Q: The target is Elongation factor G-binding protein C-terminal treble-clef zinc-finger domain-containing protein, from unclassified Candidatus Saccharibacteria.

Target sequence: MKTLNQNSFDTLLQDAGIKSRLRKDLKFVASTAHLIDSWNEYELLCIADRTNDKGVLLLQPASTLFVAPYELSRTIVDSKTGRQRAIICDFCYTWQPGSNAASITFTHPDDKRHIRFLCCGDLKCSQHVRTITSASIVSRSQLRENLSNEDRVERLKMKITELIDHIGARSTTS

Starting minibinder: MSRVKYKVFDENGKLLHKDTARDLRDALQKTIFEFEVEEGMLISPKKKKKKNGKYLIEITLEN

Predicted structure:
Amino acid sequence: MKTLNQNSFDTLLQDAGIKSRLRKDLKFVASTAHLIDSWNEYELLCIADRTNDKGVLLLQPASTLFVAPYELSRTIVDSKTGRQRAIICDFCYTWQPGSNAASITFTHPDDKRHIRFLCCGDLKCSQHVRTITSASIVSRSQLRENLSNEDRVERLKMKITELIDHIGARSTTS
Amino acid sequence: MSRVKYKVFDENGKLLHKDTARDLRDALQKTIFEFEVEEGMLISPKKKKKKNGKYLIEITLEN
């Protein structure tokens, strides 16, 4: 898939089984189209609705594209202390303060299980592993790992492959 | 099935904690919660490494 526009994006989501209500809520913007055209630079890309509380993930750990709907919860406050706690993203291992943390929920299509992970609130995991975001720079000082950007990209691909299998994400290539 | 063992050391090399976790990420997350880490360094080598820096919490995985 080399380019997307609104019509081909809607077809892609429909082929992946994304429900009509969610498809109508999602917006396709020119900047997102550019990112999608550069697939070899992105393992995980989110397309969110107006509320930023739900959307679809485009997942491409190798050459096959998978799509999964998600719901996101951003407010994580320890009710006992009133303090937000840092998390390590389940996908890219970026250290995130509680203010940038999120809980992401998937519903497995076969058995309707809810499957939850902790993640970066911005879902810019592909950018974080490449050390091109301020969050990734902060993360390198908070969590020192002896890994290159290439090593972090490979780990992200592996975690996304595991995610795809665990949540039953559907392929869109045909 | 495949769990990892990990140890947590302070900046002086004193053992603070040891436990098992599902993987490295789980070990890091448990350590953040156990020690209420808000800011500070976490080091996640497979083997012990010399620490460098203040407020260093080192996590070492064991086979």

All structures and outcomes here are computed predictions, not laboratory measurements. What does the binder mutation V37I do in the first round?

A: The modelled interface improves greatly, and this becomes the parent, the design that further mutations build on. In a binder loop, Val37 only grazes the target's Ala86, while the longer Ile37 also brushes Arg85 and Gln142. The binder's Glu38 gains a backbone hydrogen bond to Gln142, so the extra bulk may help seat the loop.

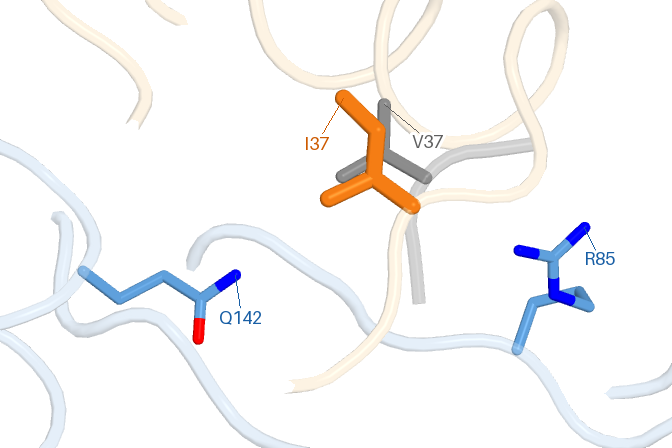
V37I, with the old side chain in gray, the new one in orange, and target residues Arg85 and Gln142 in blue. Each close-up shows one of several predicted models, with close polar atoms joined by dashes; the text counts only contacts that most of the models share.

Q: What about P45S, in the binder's third strand?

A: It scores far below the parent and is dropped. Pro45 rests against the target's Leu143, whereas serine merely skims Arg144. Losing that nonpolar contact may be what hurts this particular design.

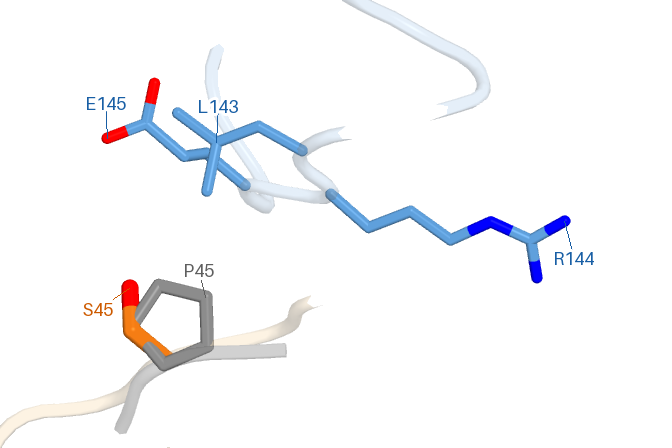
P45S beside target residues Leu143, Arg144 and Glu145.

Q: How do the loop mutations E36D, E38N and E39L fare together?

A: The calculation strongly disfavors them. In the parent, Glu36 lies against the target's Arg85, Glu38 forms a salt bridge with Arg83, and Glu39 grazes Trp95 and Gln142. The variant cannot be placed reliably. Removing negative charge near arginines is a plausible cause, but no single mutation can be blamed.

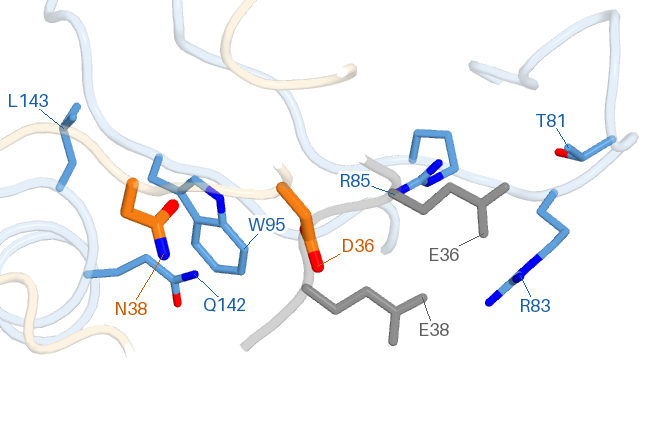
E38N and E36D laid onto the parent's pose, near target residues including Arg83, Arg85, Trp95 and Gln142.

Q: And I32L, in the first helix?

A: The predicted effect is neutral, so the parent stays. Ile32 sits against the target's Ala86 and Ile88. Leucine, which branches farther from the backbone, also reaches Ile87 and Trp95, but the broader contact brings no evident benefit.

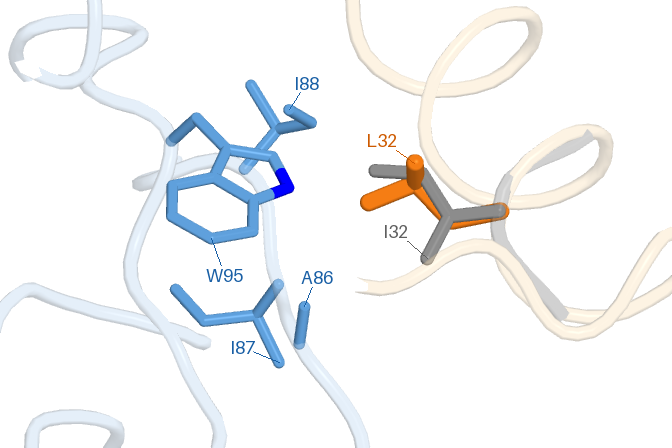
I32L among target residues Ala86, Ile87, Ile88 and Trp95.

Q: What happens with G40D, in the loop?

A: The modelled interface deteriorates sharply, and glycine stays. Gly40 brushes the target's Gln142, and aspartate adds only a faint touch on Trp95. These contacts do not explain so large a loss.

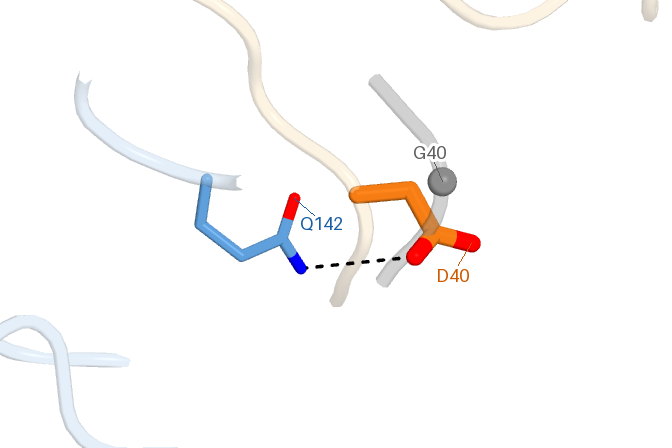
G40D next to the target's Gln142.

Q: What does P45D do?

A: The variant is far less likely to bind, by the model. It gives up the proline that meets the target's Leu143 and has no dependable pose. A charged group may be poorly suited to that nonpolar neighbor.

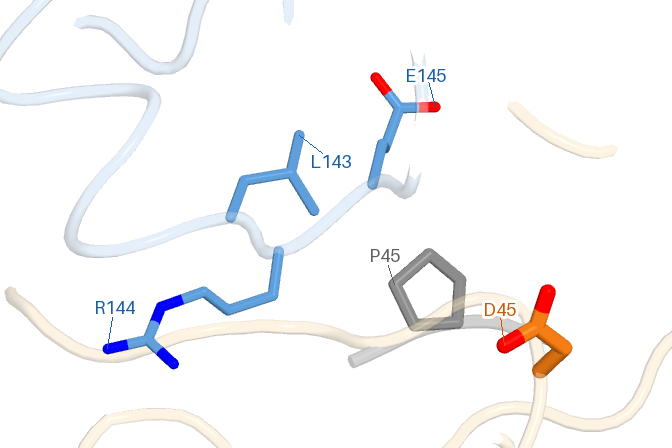
P45D laid onto the parent's pose, with target residues Leu143, Arg144 and Glu145.

Q: How does a round combining I32L, F33D and S44I turn out?

A: It scores above the parent and replaces it, so all three mutations join V37I. On the helix, Phe33 leans on the target's Arg85, while Asp33 pairs with its positive charge in a salt bridge. Leu32 trades the target's Ala86 for Ile87 and Trp95, keeping Ile88. On the strand, Ile44 lies against the target's Arg144, which serine hardly reaches.

Elsewhere, the binder's Leu28 gains contact with Ile88, and its Gln29 loses contact with Leu118. Since I32L alone is neutral, the gain probably involves F33D, S44I or the combination.

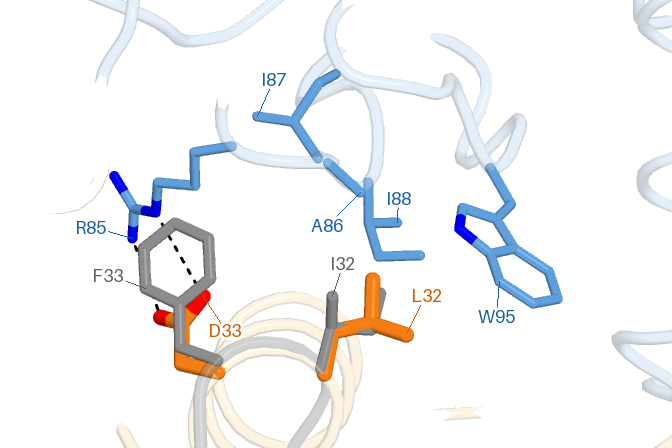
I32L and F33D with target residues Arg85, Ala86, Ile87, Ile88 and Trp95.

Q: What comes of L28M, K47E and K48V?

A: The predicted effect is negative, and none is kept. Leu28 on the helix touches the target's Ile88 and Leu143; methionine keeps both and adds Tyr93. Binder strand positions 47 and 48 make no lasting target contact before or after. Methionine's flexibility or the altered charge might matter, but the contacts reveal no cause.

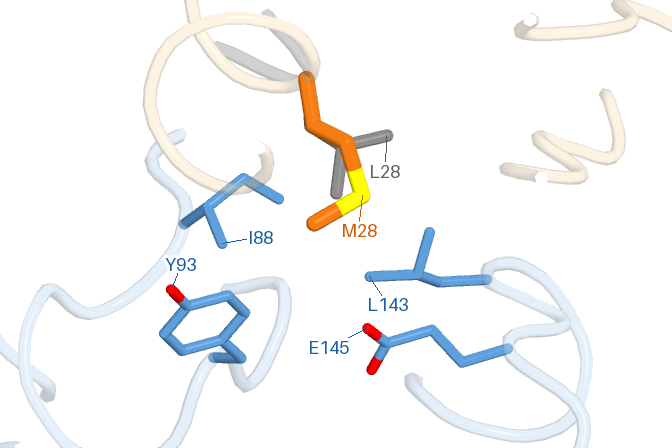
L28M with target residues Ile88, Tyr93, Leu143 and Glu145.

Q: And P45S, K46M and K47E, all in the third strand?

A: This set scores far below the parent, and the binder shifts its pose. Pro45 meets the target's Leu143 and Glu145, but none of the new residues holds a steady contact. The binder's Glu38 and Met41 lose backbone hydrogen bonds to Gln142, and its Leu42 leaves Arg144. New contacts, from the binder's Ile59 to Leu143 and Glu145 and from its Arg25 to Cys89, apparently do not compensate.

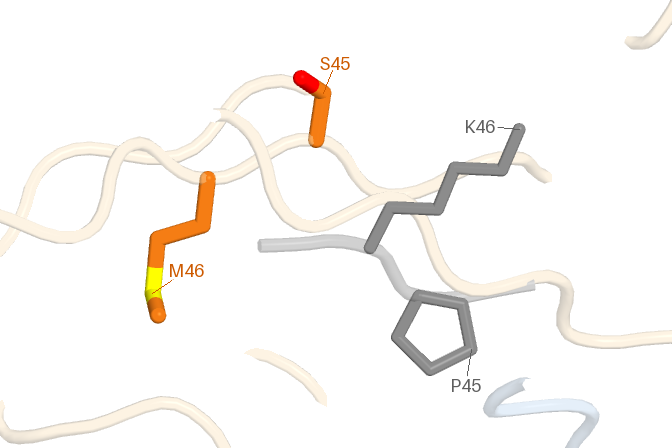
P45S and K46M, with the old binder laid onto the new pose and no target residue near enough to draw.

Q: What does Q29L do in the first helix?

A: It makes the design much less likely to bind, by the model. Gln29 hydrogen-bonds to the target's backbone at Ala86 and Ile88 and rests against Ile87. Leucine is similar in size but lacks the amide for those bonds, which probably explains why no convincing pose emerges.

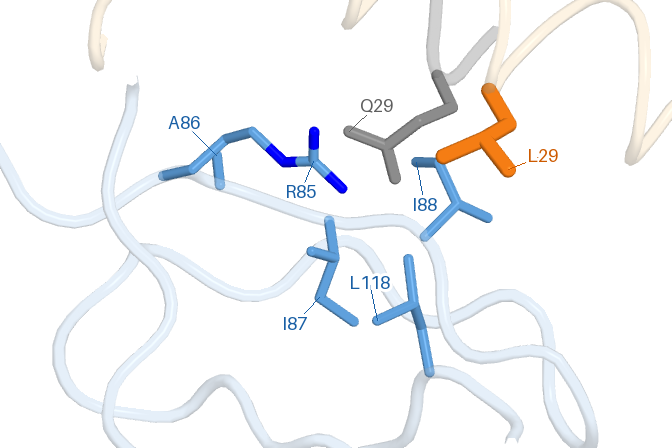
Q29L with target residues Arg85, Ala86, Ile87, Ile88 and Leu118.

Q: How does K46M fare alone?

A: It scores about level with the parent and is not adopted. Lys46 has no stable partner on the target, while methionine reaches Asn146. The binder's loop exchanges backbone hydrogen bonds: Glu38 switches from the target's Gln142 to Trp95, and Gly40 replaces Met41 at Gln142. The binder's Leu32 gains Ala86 as its Leu42 loses Arg144, so gains and losses may cancel.

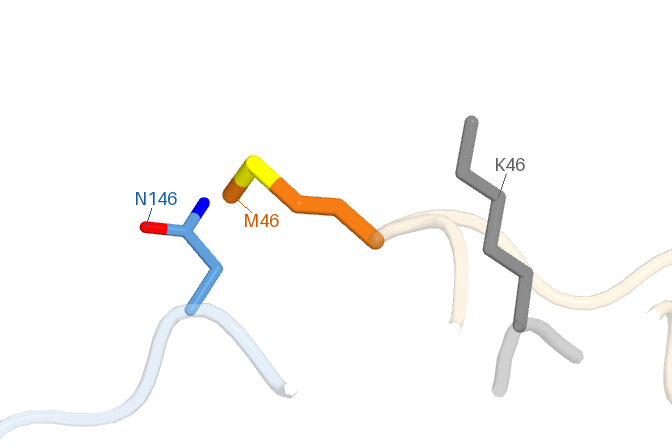
K46M near the target's Asn146, with the old binder laid onto the new pose.

Q: What about G40D on the current parent?

A: The modelled interface is essentially unchanged, and Gly40 is retained. Either residue only skims the target's Gln142, and the binder's Arg25 picks up Cys89. The heavy penalty on the earlier parent thus seems to depend on the surrounding sequence.

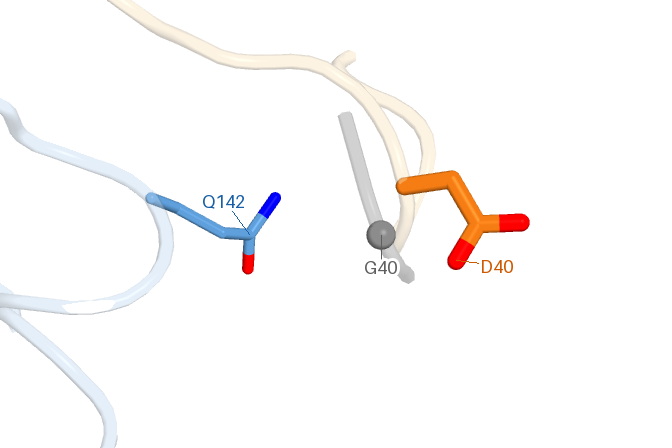
G40D beside the target's Gln142.

Q: And P45I?

A: The calculation disfavors it. Isoleucine keeps the contact with the target's Leu143 but loses Glu145. It also forms a backbone hydrogen bond with Arg144, plausibly using the amide hydrogen that proline lacks. That bond does not appear to make up for proline's fit.

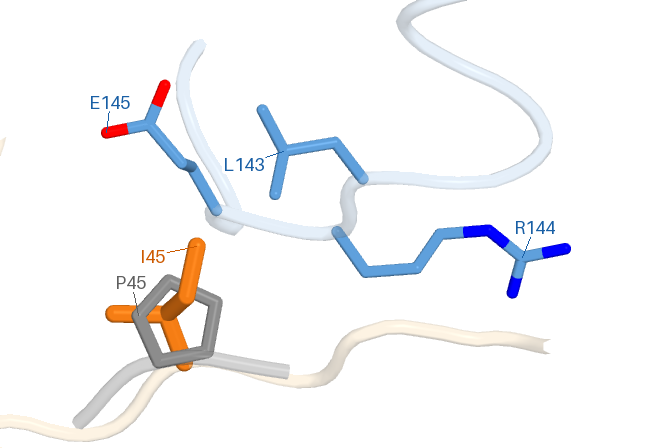
P45I with target residues Leu143, Arg144 and Glu145.

Q: What follows from L28M, K46M and K48V together?

A: The modelled interface deteriorates. Met28 keeps the target's Ile88 but swaps Leu143 for Glu145. Met46 now touches Leu143 and bonds backbone to backbone with Arg144, while Val48 stays out of contact. Hydrogen bonds to Gln142 move from the binder's Glu38 and Met41 to Gly40 and Leu42. As K46M alone is neutral, suspicion falls on L28M or K48V, though neither is isolated.

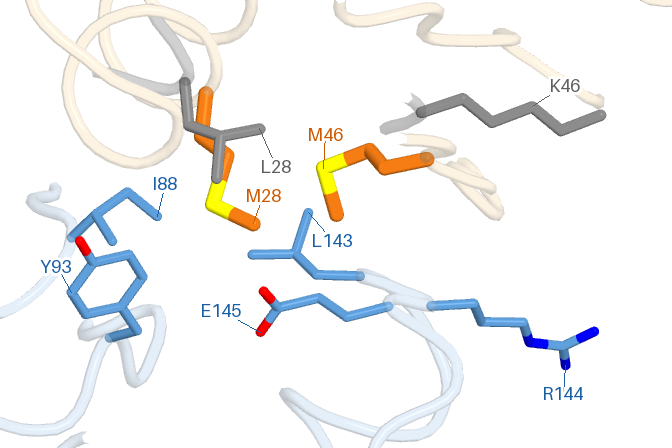
L28M and K46M with target residues Ile88, Tyr93, Leu143, Arg144 and Glu145.

Q: How about E39L, P45S and K47E?

A: The predicted effect is strongly negative. Leu39 settles against the target's Trp95, where glutamate only grazes Gln142. Ser45 exchanges proline's contacts with Leu143 and Glu145 for a backbone hydrogen bond with Arg144, and Glu47 finds no partner. With contacts also gained elsewhere, the size of the loss is unexplained.

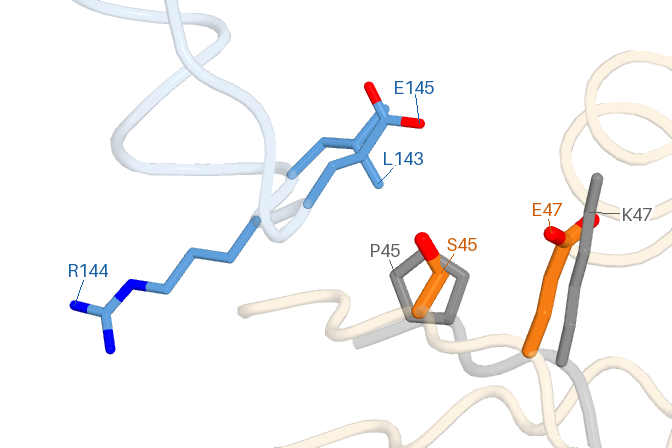
P45S and K47E with target residues Leu143, Arg144 and Glu145.

Q: What do L24F, E39L and I43E do?

A: They leave the design far less likely to bind, by the model, with no trustworthy pose. In the parent, Leu24 on the helix meets the target's Tyr93, and Glu39 lightly touches Gln142. Ile43 on the strand nestles against Trp95 and Leu143 while its backbone pairs with Gln142 and Arg144. Putting a charge in that nonpolar spot is a likely cause, although the bulkier Phe24 or the E39L mutation could contribute.

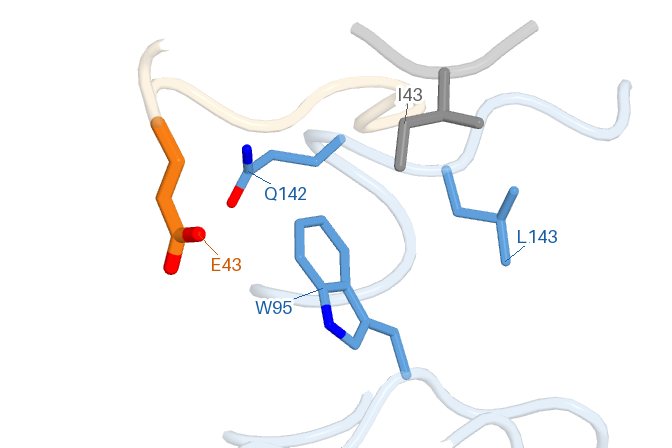
I43E laid onto the parent's pose, with target residues Trp95, Gln142 and Leu143.

Q: And P45S alone on this parent?

A: The calculation shows no real preference, so Pro45 stays. Serine loses the target's Leu143 and Glu145, and the binder's Glu38 and Met41 release Gln142 to engage Trp95 and Arg144, respectively. That rearrangement may compensate. P45S is costly on the earlier parent, but by itself it cannot account for the poor combinations on this one. Both include K47E, which is never tested alone.

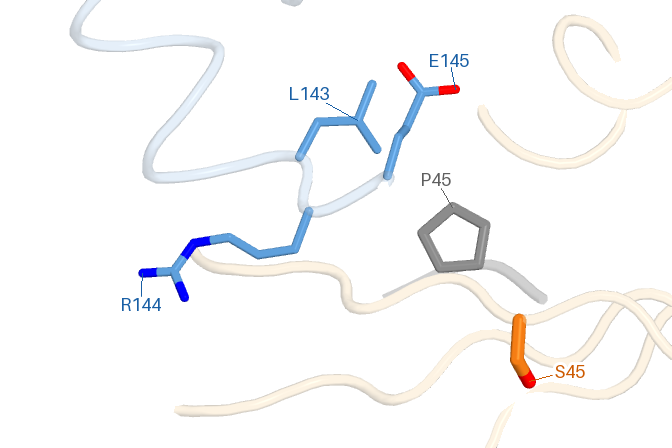
P45S near target residues Leu143, Arg144 and Glu145.

Q: Which design comes out best overall?

A: The one carrying V37I, I32L, F33D and S44I. It scores far above the start, and its interface is predicted with confidence.

Its sequence: MSRVKYKVFDENGKLLHKDTARDLRDALQKTLDEFEIEEGMLIIPKKKKKKNGKYLIEITLEN

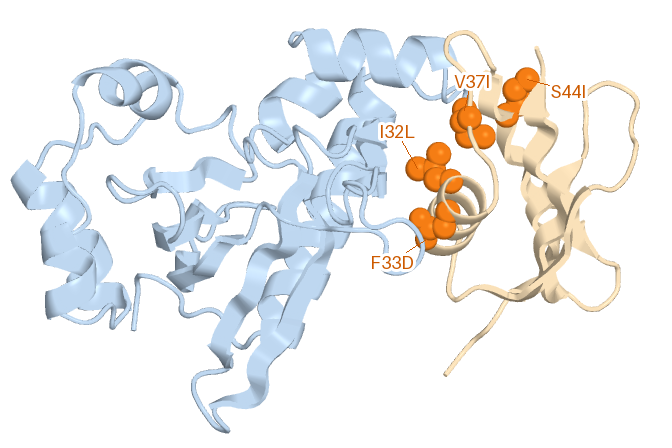
The whole final complex, with the target in pale blue, the binder in pale orange, and side chains that differ from the start as orange spheres.

Q: What does this target want from a binder?

A: The predictions favor a helix that combines nonpolar packing with polar anchors. The binder's Leu24, Leu28 and Leu32 together cover the target's Tyr93, Ile87, Ile88, Trp95 and Leu143. Its Arg25 and Gln29 hydrogen-bond to the target's backbone, and Arg25 also pairs with Asp90. Acidic side chains at binder positions 33 and 36 meet Arg85 and Arg83.

In the binder's loop and strand, the model favors isoleucine over valine at 37, next to the target's Trp95, and backbone hydrogen bonds to Gln142 and Arg144. The nonpolar run of Leu42, Ile43, Ile44 and Pro45 lies along the target from Leu143 to Glu145.

The predictions argue against losing the amide at 29 or putting aspartate or isoleucine at 45. Less certainly, because the mutations come in groups, they disfavor charging position 43, stripping the loop's acids, methionine at 28, and replacing Lys47 or Lys48. G40D and P45S are tolerated on one parent but very costly on another, and added contacts alone do not ensure better predicted binding.